The target is acylphosphatase from Pancrustacea: MAADDPLRNEPLVSVEFEVFGKVQGVYFPKYVRDICQQLGICGWVKNTKSGTILGKMQGPRALVDQMAQWLTNVGSPGSQIDRCEFTNWEGISRLQYKGYVIRF

The starting antibody Fv, numbered sequentially along each chain: VH: EVQLVQSGAEVKKPGASVKVSCKASGYTLTDYDMHWVRQAPGQGLEWIGYIVPIIGLTTYRRKFQGRVTMTADTSTSTVYMELSSLRSEDTAVYYCARRYGDYNALGYWGQGTLVTVSS VL: DVQVTQSPSSLSASVGDRVTITCRSSQSLEDISLDNDISWYLHKPGKAPQLLIYEVSNRASGVPDRFSGSGSGTDFTLTISSLQPEDFATYYCQQYYFNVFTFGQGTKVEIK

All structures and binding effects described here are computed, not measured.

## Design 1: VH R99L/VL D35T

In the starting template, VH Arg99 in CDR-H3 grazes target Gln37 and Gln38, while VL Asp35 in CDR-L1 forms a salt bridge with target Lys98. With both charges removed, predicted affinity decreases sharply, and no reliable binding pose emerges. Losing the salt bridge may contribute, but the two mutations cannot be separated.

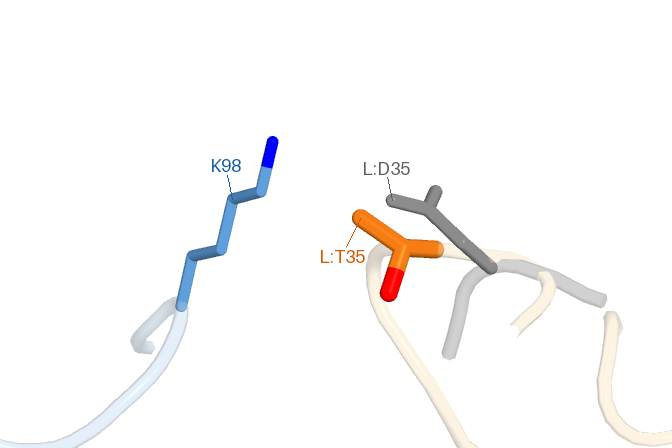
VL D35T beside target Lys98, with the old side chain gray, the new one orange and the target blue. Here and below, any dashes link polar atoms that lie close in one sampled model; only those that persist from model to model count as bonds in the text.

## Design 2: VH R99N/VL T102N

VH Arg99, beside target Gln37 and Gln38, now becomes asparagine, as does VL Thr102 in CDR-L3, which has no steady contact. Predicted affinity decreases steeply, leaving the pose uncertain. Both pairs remove VH Arg99, hinting that it matters more than its slight contacts suggest.

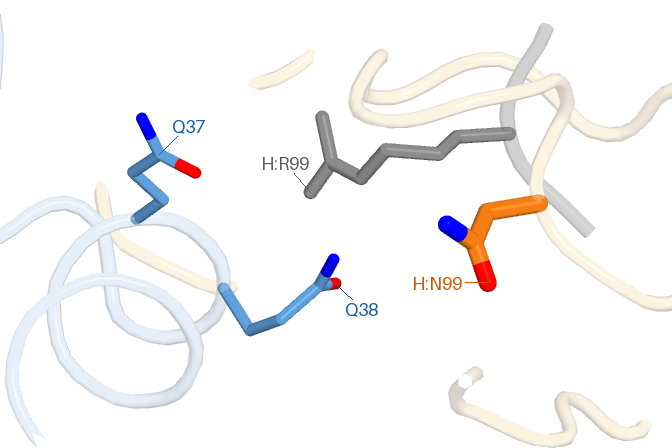
VH R99N with target Gln37 and Gln38.

## Design 3: VL S33W/N99L

VL Ser33 hydrogen-bonds to target Arg94 and lies against it and Leu95; VL Asn99 bonds to the backbone of target Gln38. The result is a large decrease in predicted affinity, without a dependable pose. Tryptophan may be too bulky here, and leucine's side chain cannot hydrogen-bond, but either could be responsible.

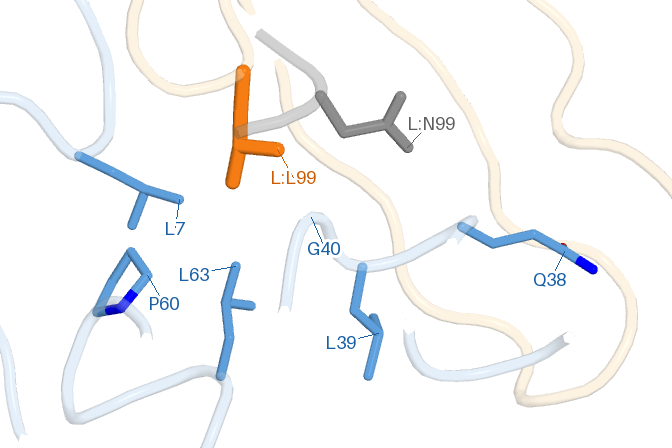
VL N99L among target Leu7, Gln38, Leu39, Gly40, Pro60 and Leu63.

## Design 4: VH T30Q

VH Thr30 in CDR-H1 uses its backbone to hydrogen-bond to target Gln38. Predicted affinity hardly changes with glutamine, so the template stays. The new residue only brushes Gln38, suggesting that this bond is dispensable or offset by small shifts elsewhere.

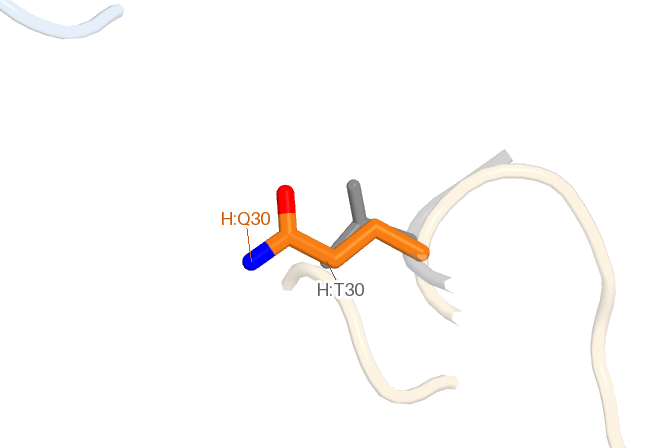
VH T30Q, with no target residue close enough to draw.

## Design 5: VL V100M

VL Val100 in CDR-L3 rests against target Pro6 and Leu7. Methionine leaves predicted affinity about level and is not kept. It retains both contacts and reaches target Asp5, but VH Trp47 loses target Pro6, among other losses, so the changes may cancel.

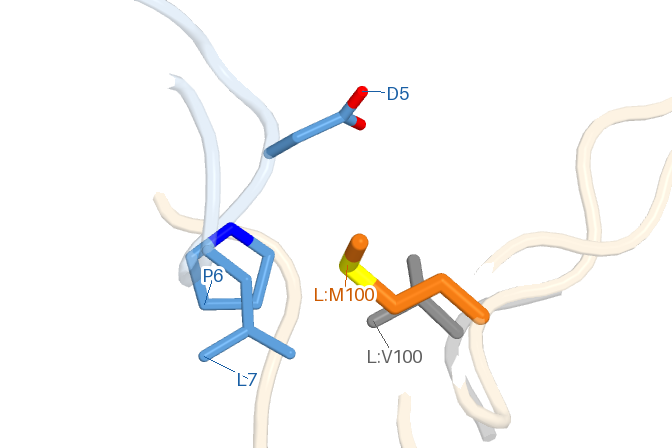
VL V100M with target Asp5, Pro6 and Leu7.

## Design 6: VH V52Q/VL I32E

VH Val52 in CDR-H2 contacts target Gln38. VL Ile32 touches target Leu12 and shares a backbone hydrogen bond with target Leu95. Predicted affinity decreases greatly, and the complex cannot be modelled with confidence. Burying polar groups in place of hydrophobic ones is probably costly, though neither mutation is tested alone.

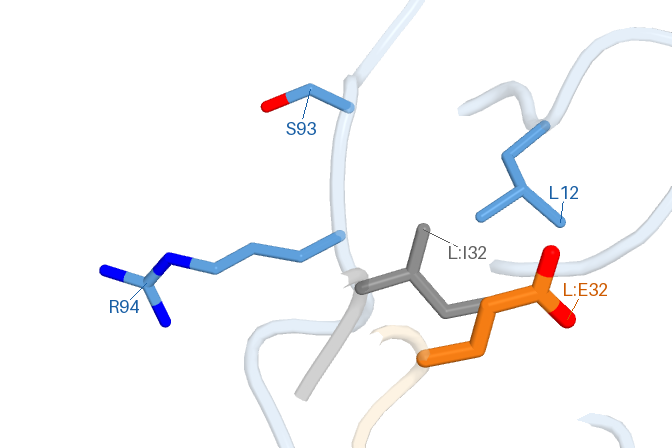
VL I32E with target Leu12, Ser93 and Arg94.

## Design 7: VL E30W

VL Glu30 hydrogen-bonds through its backbone to target Arg94. Tryptophan makes little difference to predicted affinity, and the template stands. The ring finds no lasting contact, probably because this side chain lies outside the packed interface.

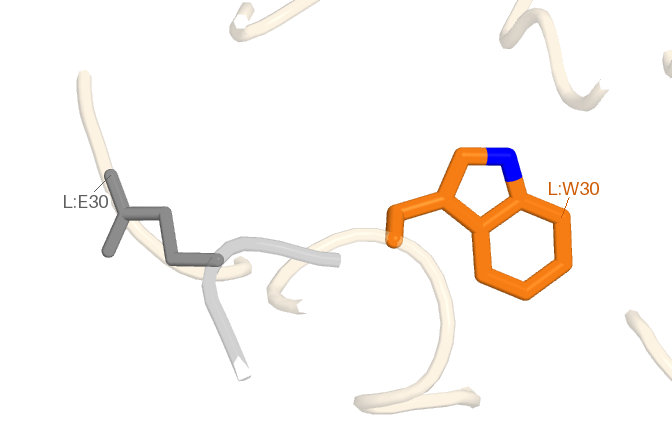
VL E30W, with the old binder laid onto the new pose and no target residue near enough to draw.

## Design 8: VL E30Y

Tyrosine replaces the same VL Glu30, whose backbone bonds to target Arg94. Again predicted affinity holds steady, and glutamate stays. Tyrosine only skims Arg94. Two aromatic replacements with so little effect suggest that the side chain here contributes little.

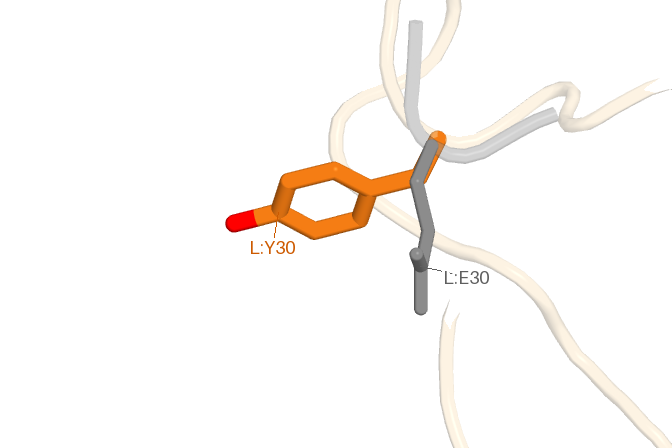
VL E30Y, with no target residue in drawing range.

## Design 9: VL S33G

This mutation removes the side chain of VL Ser33, which hydrogen-bonds to target Arg94 and contacts it and Leu95. Predicted affinity increases, and this design becomes the template.

Glycine makes only faint contact with those residues. Elsewhere, VH Tyr50 meets target Leu39, while VH Arg61 loses its salt bridge to target Asp4. The contacts do not clearly explain the gain; glycine's backbone freedom may let CDR-L1 settle more comfortably.

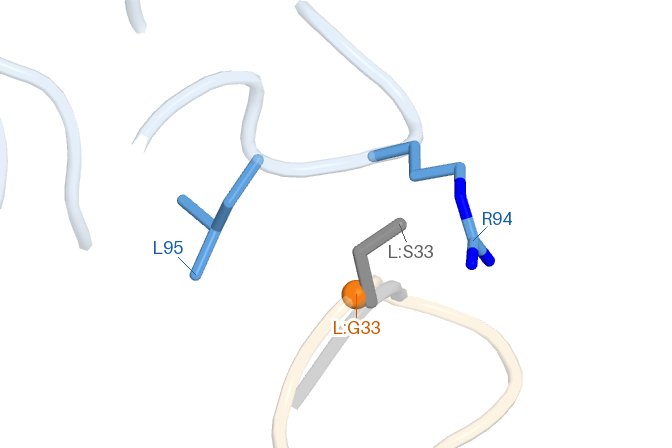
VL S33G with target Arg94 and Leu95.

## Design 10: VH L57F/T58A

In the template's CDR-H2, VH Leu57 touches target Gln66, and VH Thr58 has no consistent partner. The pair brings an increase in predicted affinity, and both mutations are carried forward.

VH Phe57 spans target Leu39, Leu63 and Gln66, and VH Ile55 also gains contact with Leu39. VH Ala58 stays off the target. The larger ring plausibly covers these helical leucines better, although alanine's share is unknown.

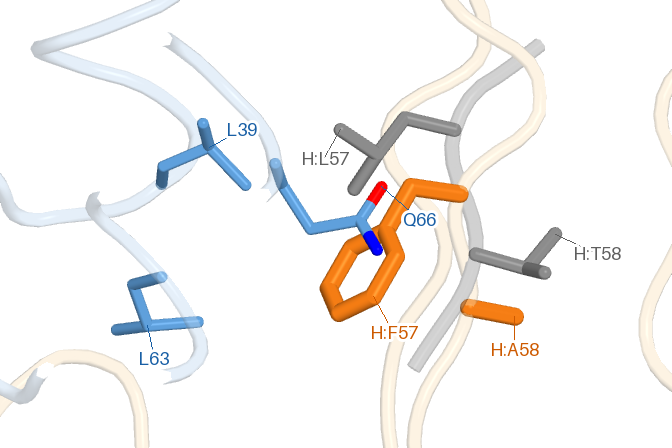
VH L57F/T58A with target Leu39, Leu63 and Gln66.

## Design 11: VH I55D/VL N99M

VH Ile55 sits against target Ile35, Leu39 and Trp70, while VL Asn99 bonds to the backbone of target Gln38. Predicted affinity decreases heavily, with no trustworthy pose. A carboxylate on that hydrophobic patch would shed water without finding a countercharge, a likely penalty, though methionine may also contribute.

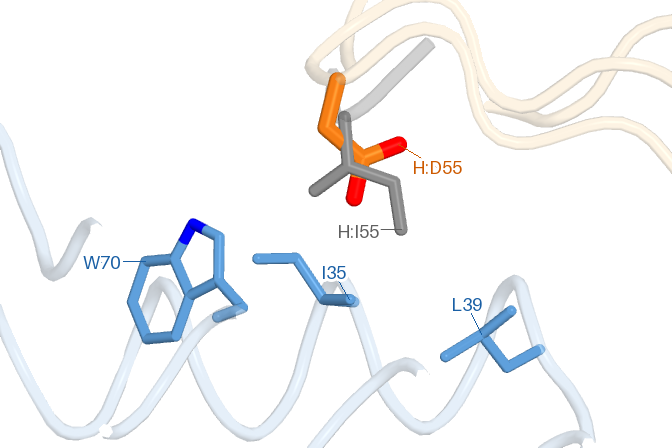
VH I55D, laid onto the earlier design's pose, with target Ile35, Leu39 and Trp70.

## Design 12: VL N99T

Here VL Asn99, bonded to the backbone of target Gln38, changes alone. Predicted affinity is essentially unchanged, and the template keeps asparagine. Threonine leans on target Leu39, while VH Tyr50 picks up a bond to the Gln38 backbone. Asparagine's bond thus seems replaceable when a small neutral residue takes its place.

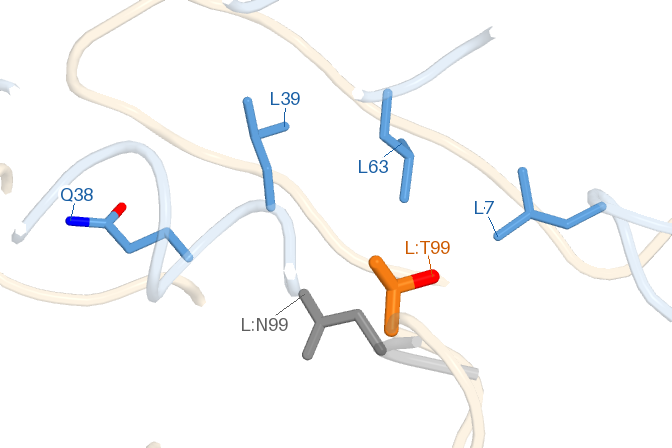
VL N99T with target Leu7, Gln38, Leu39 and Leu63.

## Design 13: VH D33P

VH Asp33 in CDR-H1 contacts target Gln38 and hydrogen-bonds to it from its own backbone. With proline, predicted affinity increases, and the mutation joins the template.

Proline lacks a backbone NH; it loses the bond but keeps the packing. VL Phe98 also gains contacts with target Gly40 and Leu63. Stiffening the loop, or removing a charge from the interface, may outweigh the lost bond.

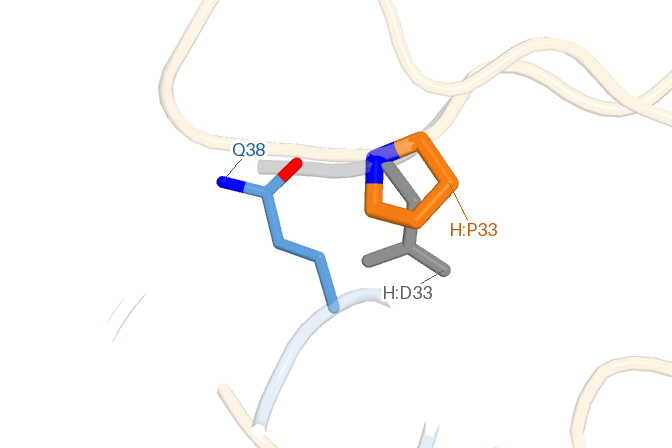
VH D33P with target Gln38.

## Design 14: VH I54Y/VL I32Y

VH Ile54 contacts target Tyr31 and Ile35. VL Ile32 touches target Leu12 and pairs with the backbone of target Leu95. Two tyrosines produce a large decrease in predicted affinity.

VH Tyr54 keeps the same partners, but VL Tyr32 gives up both of its own for target Leu7, and VH Ile55 loses target Trp70. The added bulk appears to shift the interface, though neither ring can be blamed alone.

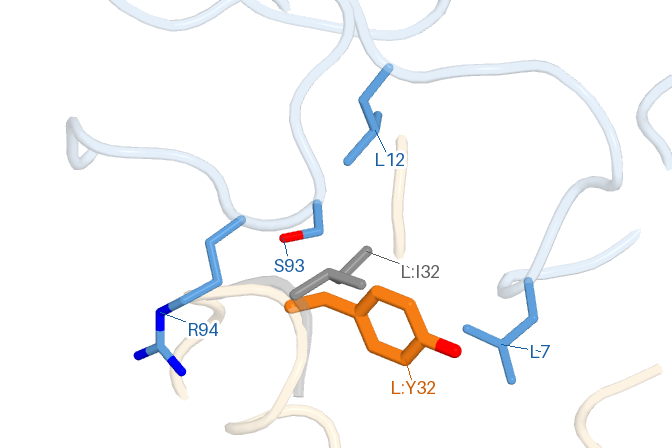
VL I32Y with target Leu7, Leu12, Ser93 and Arg94.

## Design 15: VL N99D

In the current template, VL Asn99 hydrogen-bonds to the backbones of target Gln38 and Leu39. Aspartate has nearly the same shape but is charged. Predicted affinity decreases sharply, so the template stays.

VL Asp99 instead forms a salt bridge with target Arg8 and touches target Leu63, while the VH framework loses contacts with target Asp4 and Pro6. A carboxylate cannot donate hydrogen bonds to backbone carbonyls. Since threonine is tolerated in an earlier template, the charge is a likelier cause than the lost bonds alone.

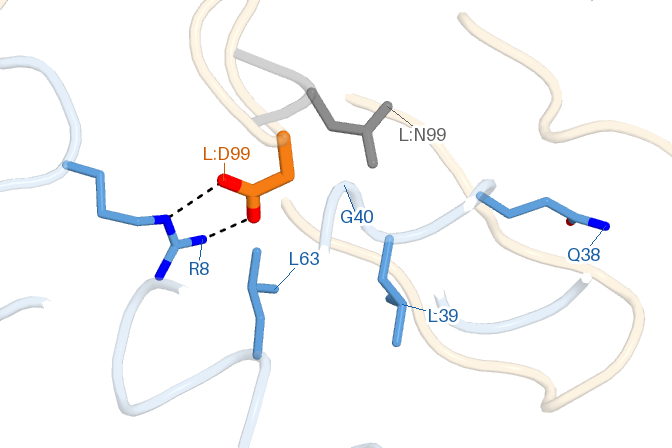
VL N99D with target Arg8, Gln38, Leu39, Gly40 and Leu63.

## What the target asks of a binder

Design 13 ranks highest, combining VH D33P/L57F/T58A with VL S33G for a large increase in predicted affinity over the start.

Its sequence: VH: EVQLVQSGAEVKKPGASVKVSCKASGYTLTDYPMHWVRQAPGQGLEWIGYIVPIIGFATYRRKFQGRVTMTADTSTSTVYMELSSLRSEDTAVYYCARRYGDYNALGYWGQGTLVTVSS VL: DVQVTQSPSSLSASVGDRVTITCRSSQSLEDIGLDNDISWYLHKPGKAPQLLIYEVSNRASGVPDRFSGSGSGTDFTLTISSLQPEDFATYYCQQYYFNVFTFGQGTKVEIK

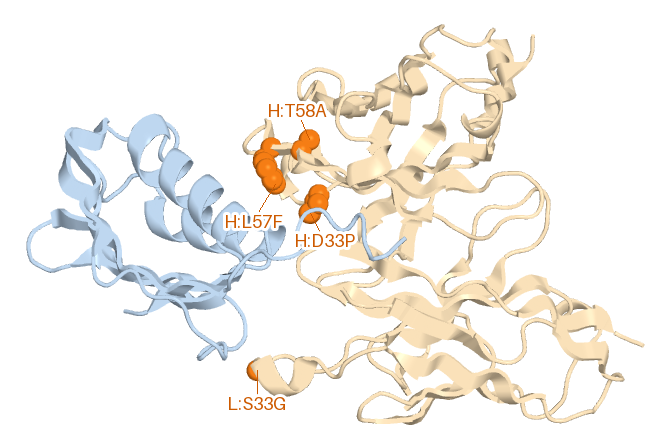
The final complex, with the target pale blue, the binder pale orange and side chains that differ from the start as orange spheres.

The predictions favor hydrophobic coverage of the target's helices. VH Ile54, Ile55 and Phe57 together cover target Tyr31, Ile35, Leu39, Leu63 and Trp70. Around target Gln38, they favor compact, uncharged residues: proline at VH 33, valine at VH 52, and asparagine or threonine at VL 99.

Nearby, the aromatic VL Phe98 spans target Leu12, Pro60, Leu63 and Leu95. The preferred CDR-L1 has isoleucine at VL 32, glycine at VL 33 and an acidic VL Asp35 facing target Lys98. The target's N-terminal loop meets nonpolar surfaces from VH Trp47, VL Tyr97 and VL Val100, and hydrogen bonds from VH Arg61 and Arg62. VH 30, VL 30 and VL 100 tolerate the replacements tried, without gain.

The clearest thing to avoid is a negative charge at VL 99. Paired mutations also argue, less firmly, against removing VH Arg99, putting acids on hydrophobic contacts, or crowding VL 32 and 33 with large rings.